# Antibody Fv variants against a LAGLIDADG domain-containing protein

The target was the homing endonuclease LAGLIDADG domain-containing protein from Candidatus Pacearchaeota.

Target sequence: MKLKPSAKMKRRYLLIRGGKKDIENAILDYIGILGWANSSPYFVGQKGKEWILAVNRKELDRVKASFAVYPEKIEVIKVSGTLRGIK

Starting Fv, numbered sequentially along each chain: VH: QVQLVQSGAEVKKPGASVKVSCKASGYTYGVNLINWVRQATGQGLEWMGWMNLKYGRAGYAQKFQGRVTMTRNTSISTAYMELSSLRSEDTAVYYCARLQLSFDSSYGDYLGVWGQGTTVTVSS VL: QSVLTQPPSVSAAPGQKVTISCSGSSSNIGKGSVYWYQQLPGTAPKLLIYSNNQRPSGIPDRFSGSKSGTSATLGITGLQTGDEADYYCGTGDADVIGAHVFGGGTKLTVL

All structures and binding outcomes described here came from computation rather than experiment.

## CDR-L1 and target Asp61

The first variant carried L:K31R (L: and H: mark the antibody's light and heavy chains, and target residues have no prefix). The starting Fv could not be placed reliably on the target, so L:Lys31 had no assignable contacts. The variant was predicted to outperform the start and became the parent sequence. L:Arg31 formed a salt bridge with Asp61, and its broad guanidinium group may have engaged that carboxylate more readily than lysine could.

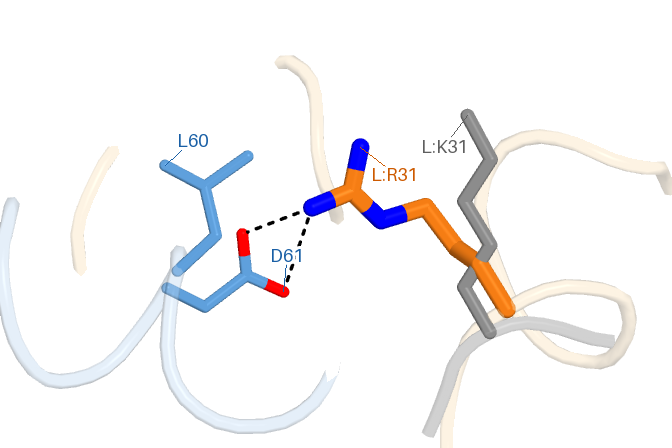
L:K31R beside target Leu60 and Asp61, with the old side chain in gray, the new one in orange and target residues in blue. Here and below, any dashes link polar atoms that lie close in one sampled model; the text follows the consensus of the predictions, so the two can differ.

## CDR-H2 and the target backbone at Ala68 to Tyr70

H:R57K replaced an arginine that lay against Val69 and hydrogen-bonded to the Tyr70 backbone. With this mutation, predicted binding was enhanced, and it was carried forward. H:Lys57 kept both contacts and also bonded to the Ala68 backbone, suggesting that its compact amine suited the carbonyls at this helix end. Nearby, H:Asn52 switched from packing on Val69 to bonding with its backbone, H:Leu33 met Val69, and H:Trp50 left Ala68. H:Val31 gained a backbone-to-backbone hydrogen bond with Tyr30.

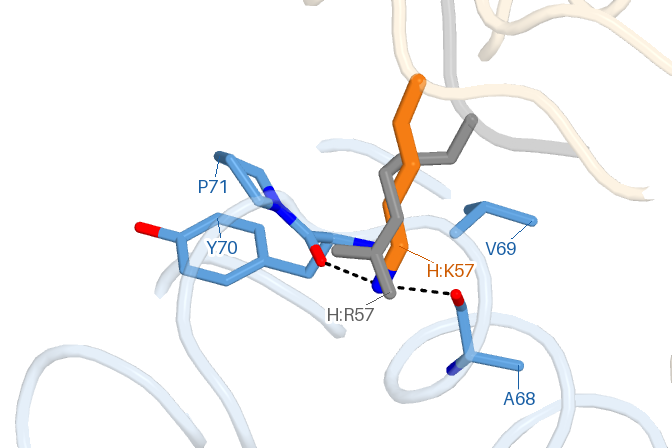
H:R57K with target Ala68, Val69, Tyr70 and Pro71.

H:K57D reversed the charge of the lysine that contacted Ala68, Val69 and Tyr70. Modelled binding was far worse than that of the parent sequence, and no reliable pose emerged. Aspartate is short and cannot donate hydrogen bonds to backbone carbonyls, which probably explained the loss.

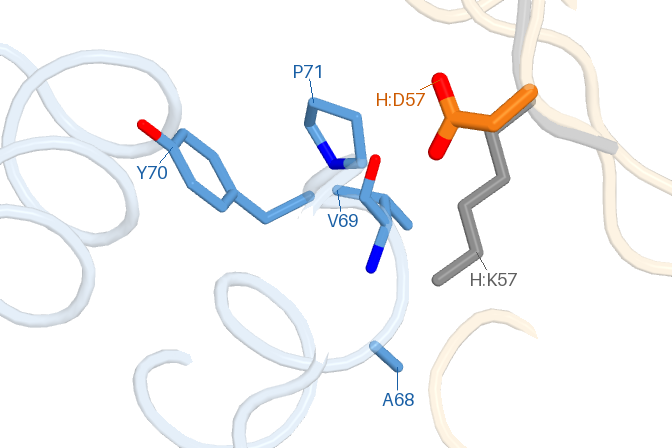
H:K57D laid onto the earlier design's pose, beside target Ala68 to Pro71.

## CDR-H3 around target Tyr30 and Arg62

H:L99I altered a leucine that only grazed Tyr30. The change decreased predicted affinity and was dropped. H:Ile99 touched Tyr30 just as lightly, and the H:Gly108 backbone gained a hydrogen bond to Arg62, so the contacts did not explain the decline.

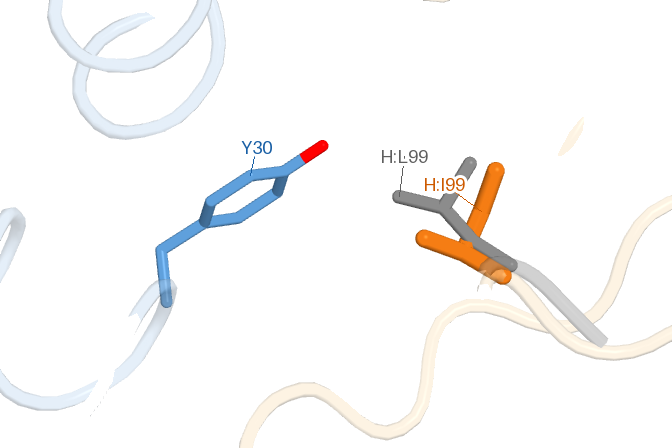
H:L99I next to target Tyr30.

H:F103G removed a ring that rested on Gly35. The variant was predicted to roughly match the parent sequence and was not adopted. H:Gly103 made no lasting contact, while H:Tyr29 gained a hydrogen bond to the Ile31 backbone. Either the ring contributed little, or the new bond may have offset its removal.

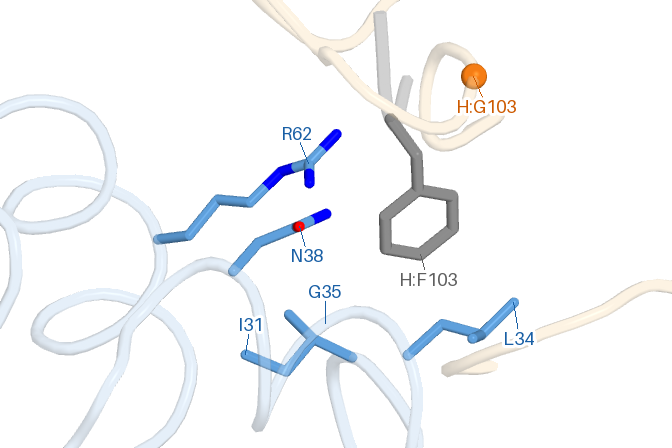
H:F103G among target Ile31, Leu34, Gly35, Asn38 and Arg62.

H:L99V and H:S105Y together changed residues in marginal contact with Tyr30 and Lys58, respectively. With both applied, computed binding was greatly reduced, and the pair was discarded. The Fv had no dependable placement. A beta-branched valine might have distorted the loop, consistent with the isoleucine result, or the tyrosine might have been too bulky, but neither was tested alone.

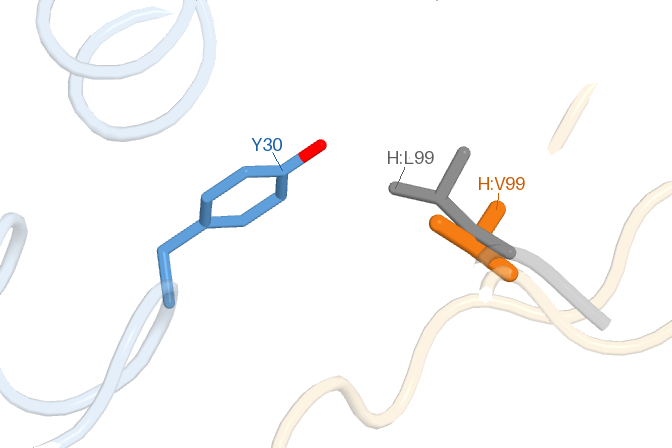
H:L99V beside target Tyr30.

H:D109F replaced the aspartate that formed a salt bridge with Arg62. Binding was predicted to be far worse than that of the parent sequence, and the complex could not be modelled with confidence. Phenylalanine offered bulk but no countercharge, suggesting that Arg62 needed an acidic partner here.

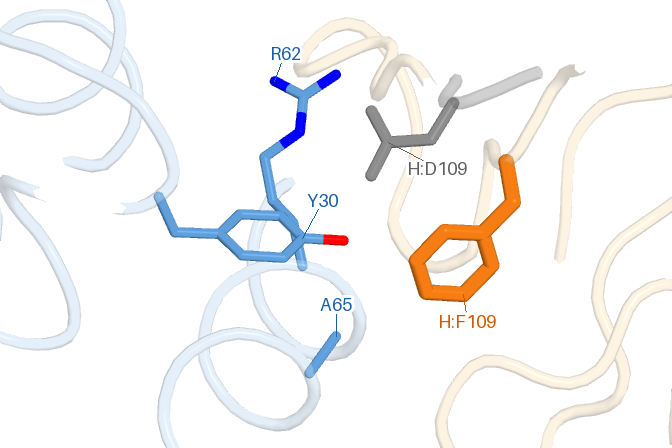
H:D109F laid onto the earlier design's pose, with target Tyr30, Arg62 and Ala65.

H:K57R was paired with H:L101P. The lysine had contacted Ala68, Val69 and Tyr70, and the leucine had packed against Tyr30 and Ile31. The pair sharply decreased predicted affinity and was not kept. No trustworthy pose remained. Proline could have both removed hydrophobic packing and constrained the loop, although its effect could not be separated from that of the arginine.

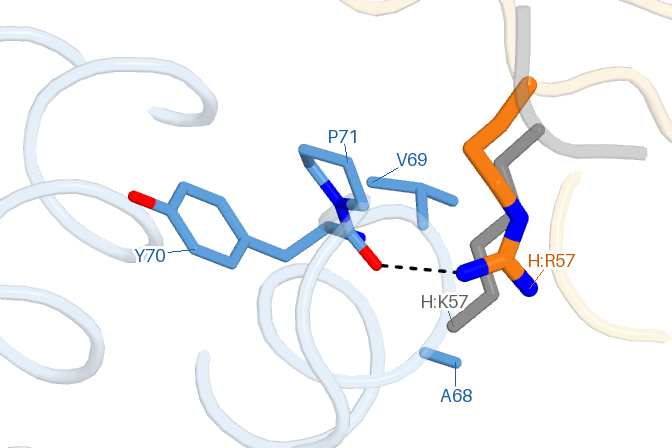
H:K57R, from the double mutant, near target Ala68 to Pro71.

## The light chain along target Asp61 and Ala65

L:G32F and L:G98L added side chains at two glycines, in CDR-L1 and CDR-L3, that had no persistent contact with the target. This variant was predicted to outperform the parent sequence by a wide margin and replaced it. L:Phe32 packed against Asp61 and L:Leu98 against Ala65, one helical turn apart. H:Phe103 also reached Ile31, while the H:Val31 backbone bond to Tyr30 and the L:Ile97 contact with Ala68 were lost. Covering more of the helix probably drove the gain, though neither mutation could be credited individually.

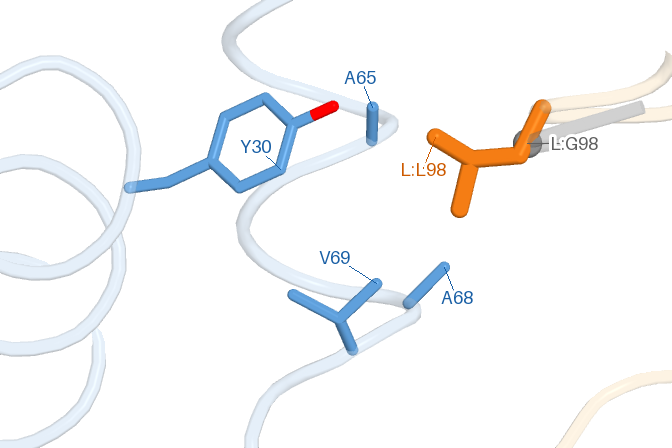
L:G98L with target Tyr30, Ala65, Ala68 and Val69.

## Heavy-chain contacts with target Asp29 to Gly35 and Ala68 to Pro71

H:Y55F and H:F103Y were made together. H:Tyr55 had hydrogen-bonded to Asp29 and lain against Tyr70 and Pro71, while H:Phe103 had covered Ile31, Leu34 and Gly35. Predicted binding was roughly maintained, and the parent sequence stood. H:Phe55 lost the hydrogen bond but packed on Asp29, Tyr70 and Pro71, and H:Tyr103 bonded to the Ile31 backbone while staying on Gly35. H:Lys54 also met Asp29, and the H:Gly108 backbone bonded to Arg62. Gains and losses may have balanced.

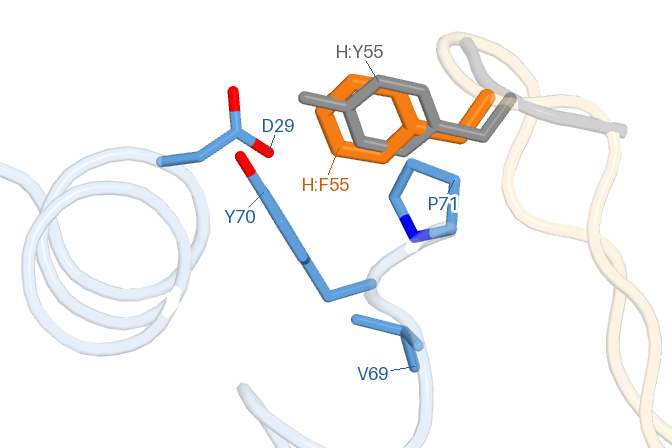
H:Y55F among target Asp29, Val69, Tyr70 and Pro71.

H:K57R, now alone, replaced the lysine that touched Val69 and bonded to the Ala68 and Tyr70 backbones. Computed binding was worse than that of the parent sequence, so lysine stayed. H:Arg57 kept the hydrogen bonds but lost the Val69 packing. In neither background did arginine reproduce all of lysine's contacts, which suggested a poorer fit despite the same charge.

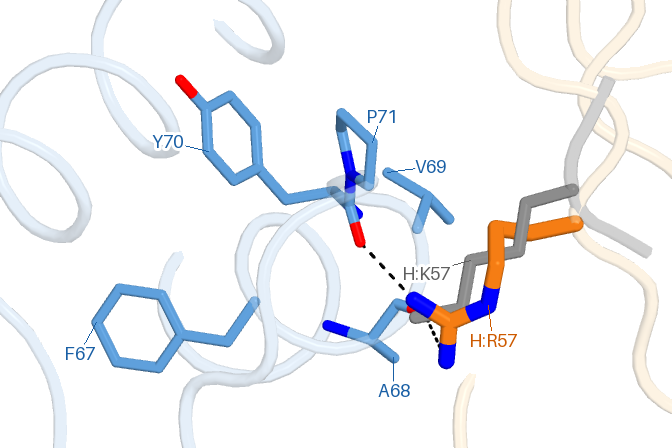
H:K57R beside target Phe67 to Pro71.

H:F103Y, on its own, added a hydroxyl to the ring lying over Ile31, Leu34 and Gly35. The change left predicted affinity essentially unaltered and was not retained. H:Tyr103 traded packing on Ile31 for a hydrogen bond to its backbone, the H:Gly108 backbone bonded to Arg62, and L:Ile97 regained Ala68. Together with the glycine result, this pointed to a tolerant position.

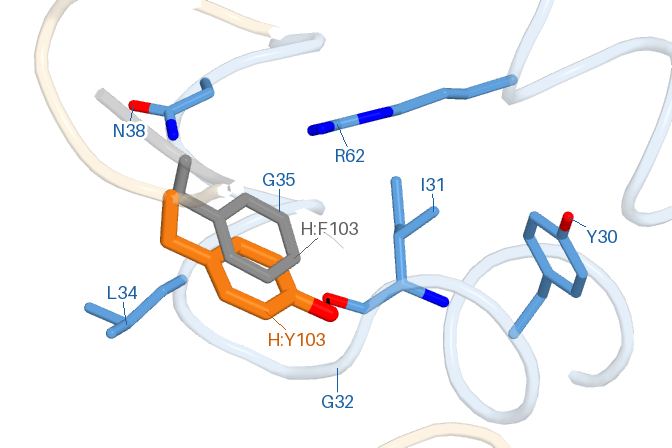
H:F103Y with target residues including Ile31, Leu34, Gly35 and Arg62.

H:V31K and H:S102Q changed a CDR-H1 valine that packed on Tyr30 and a CDR-H3 serine whose backbone bonded to Arg62. With both applied, binding was expected to be reduced, and they were dropped. H:Gln102 preserved the backbone bond, but H:Lys31 only brushed Tyr30. New packing of H:Leu33 on Tyr30 and H:Tyr107 on Asp61 apparently did not compensate. Losing the valine's hydrophobic contact was a plausible cause, though the glutamine could also have contributed.

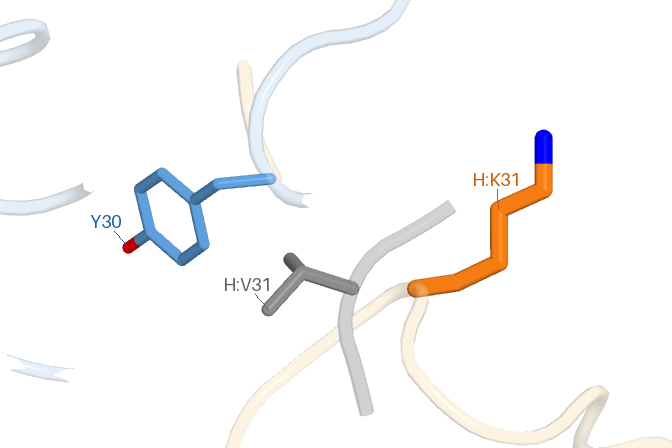
H:V31K next to target Tyr30.

H:Y55E replaced the tyrosine that bridged Asp29, Tyr70 and Pro71. Modelled binding was far worse than that of the parent sequence, with no credible pose. Glutamate removed the ring and presumably brought a negative charge close to Asp29. Since phenylalanine had been tolerated in a double mutant, loss of the hydroxyl alone was an unlikely explanation.

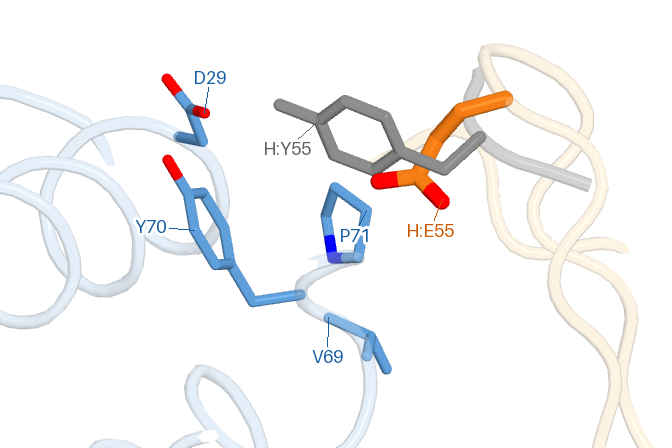
H:Y55E with target Asp29, Val69, Tyr70 and Pro71.

## CDR-H2 and CDR-H3 at target Asp29 and Arg62

H:N52R and H:F103L replaced an asparagine bonded to the Val69 backbone and the ring over Ile31, Leu34 and Gly35. The pair increased predicted affinity and entered the parent sequence. H:Arg52 formed a salt bridge with Asp29, bonded to its backbone and packed on Val69. H:Leu103 lay against Arg62, which also gained a hydrogen bond from the H:Ser105 backbone, while H:Tyr55 lost contact with Tyr70. The new charge pair was a plausible source of the gain, but so was the rearrangement around Arg62, and neither mutation was isolated.

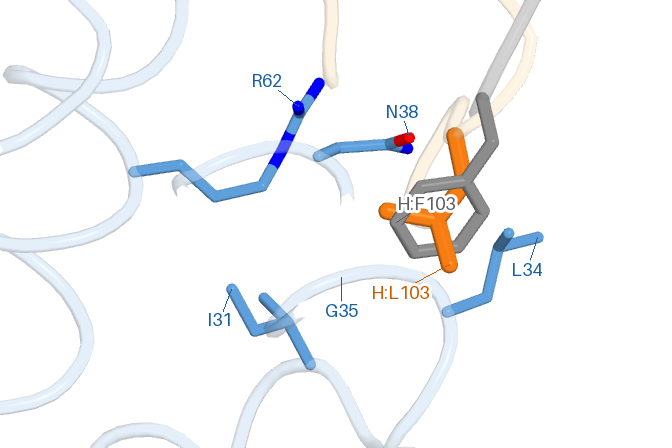
H:F103L among target Ile31, Leu34, Gly35, Asn38 and Arg62.

H:Y107G removed a ring that only skimmed Arg62. The variant was predicted to be about level with the parent sequence and was not adopted. H:Gly107 made no stable contact, and both H:Leu103 and H:Ser105 lost their contacts with Arg62, suggesting that these interactions and the ring added little overall.

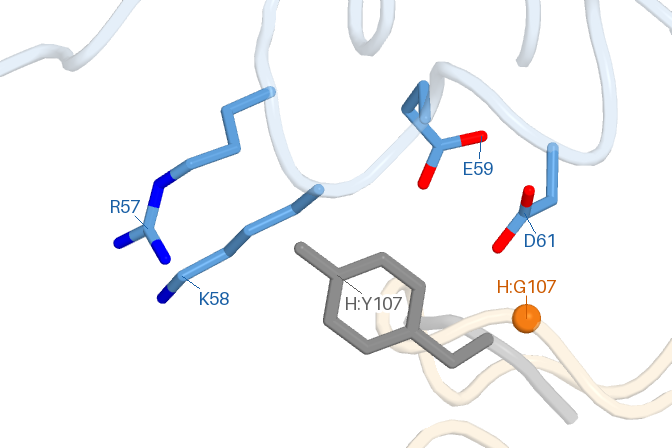
H:Y107G near target Arg57, Lys58, Glu59 and Asp61.

## The whole interface

The best design combined L:K31R, L:G32F, L:G98L, H:N52R, H:R57K and H:F103L. It had a confidently modelled interface and was predicted to bind far better than the start.

Best design: VH: QVQLVQSGAEVKKPGASVKVSCKASGYTYGVNLINWVRQATGQGLEWMGWMRLKYGKAGYAQKFQGRVTMTRNTSISTAYMELSSLRSEDTAVYYCARLQLSLDSSYGDYLGVWGQGTTVTVSS VL: QSVLTQPPSVSAAPGQKVTISCSGSSSNIGRFSVYWYQQLPGTAPKLLIYSNNQRPSGIPDRFSGSKSGTSATLGITGLQTGDEADYYCGTGDADVILAHVFGGGTKLTVL

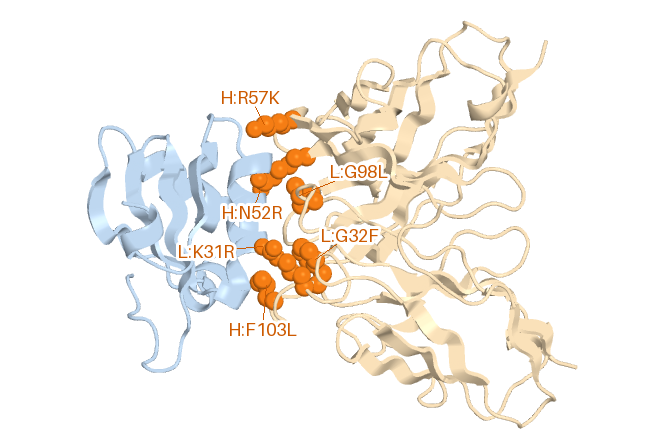
The whole complex, with the target in pale blue, the Fv in pale orange and side chains that differ from the start as orange spheres.

The predictions favored a binder that paired the target's charges: H:Arg52 and H:Lys54 at Asp29, L:Arg31 at Asp61, and H:Asp109 at Arg62. At the Ala68 and Tyr70 backbone, they preferred H:Lys57 to arginine. They also favored hydrophobic cover around these polar contacts, with H:Val31 and H:Leu101 over the Tyr30 and Ile31 patch, H:Leu33 and H:Trp50 on Val69, an aromatic ring at H:55 against Pro71, and the bulky pair L:Phe32 and L:Leu98 along Asp61 and Ala65. Positions H:103 and H:107 tolerated even glycine.

The predictions most clearly disfavored an acid at H:55 or H:57 and phenylalanine in place of H:Asp109. They also preferred H:Leu99 to a beta-branched residue, despite its slight contact. Proline at H:101, tyrosine at H:105, lysine at H:31 and glutamine at H:102 warranted caution, although each appeared only in a double mutant.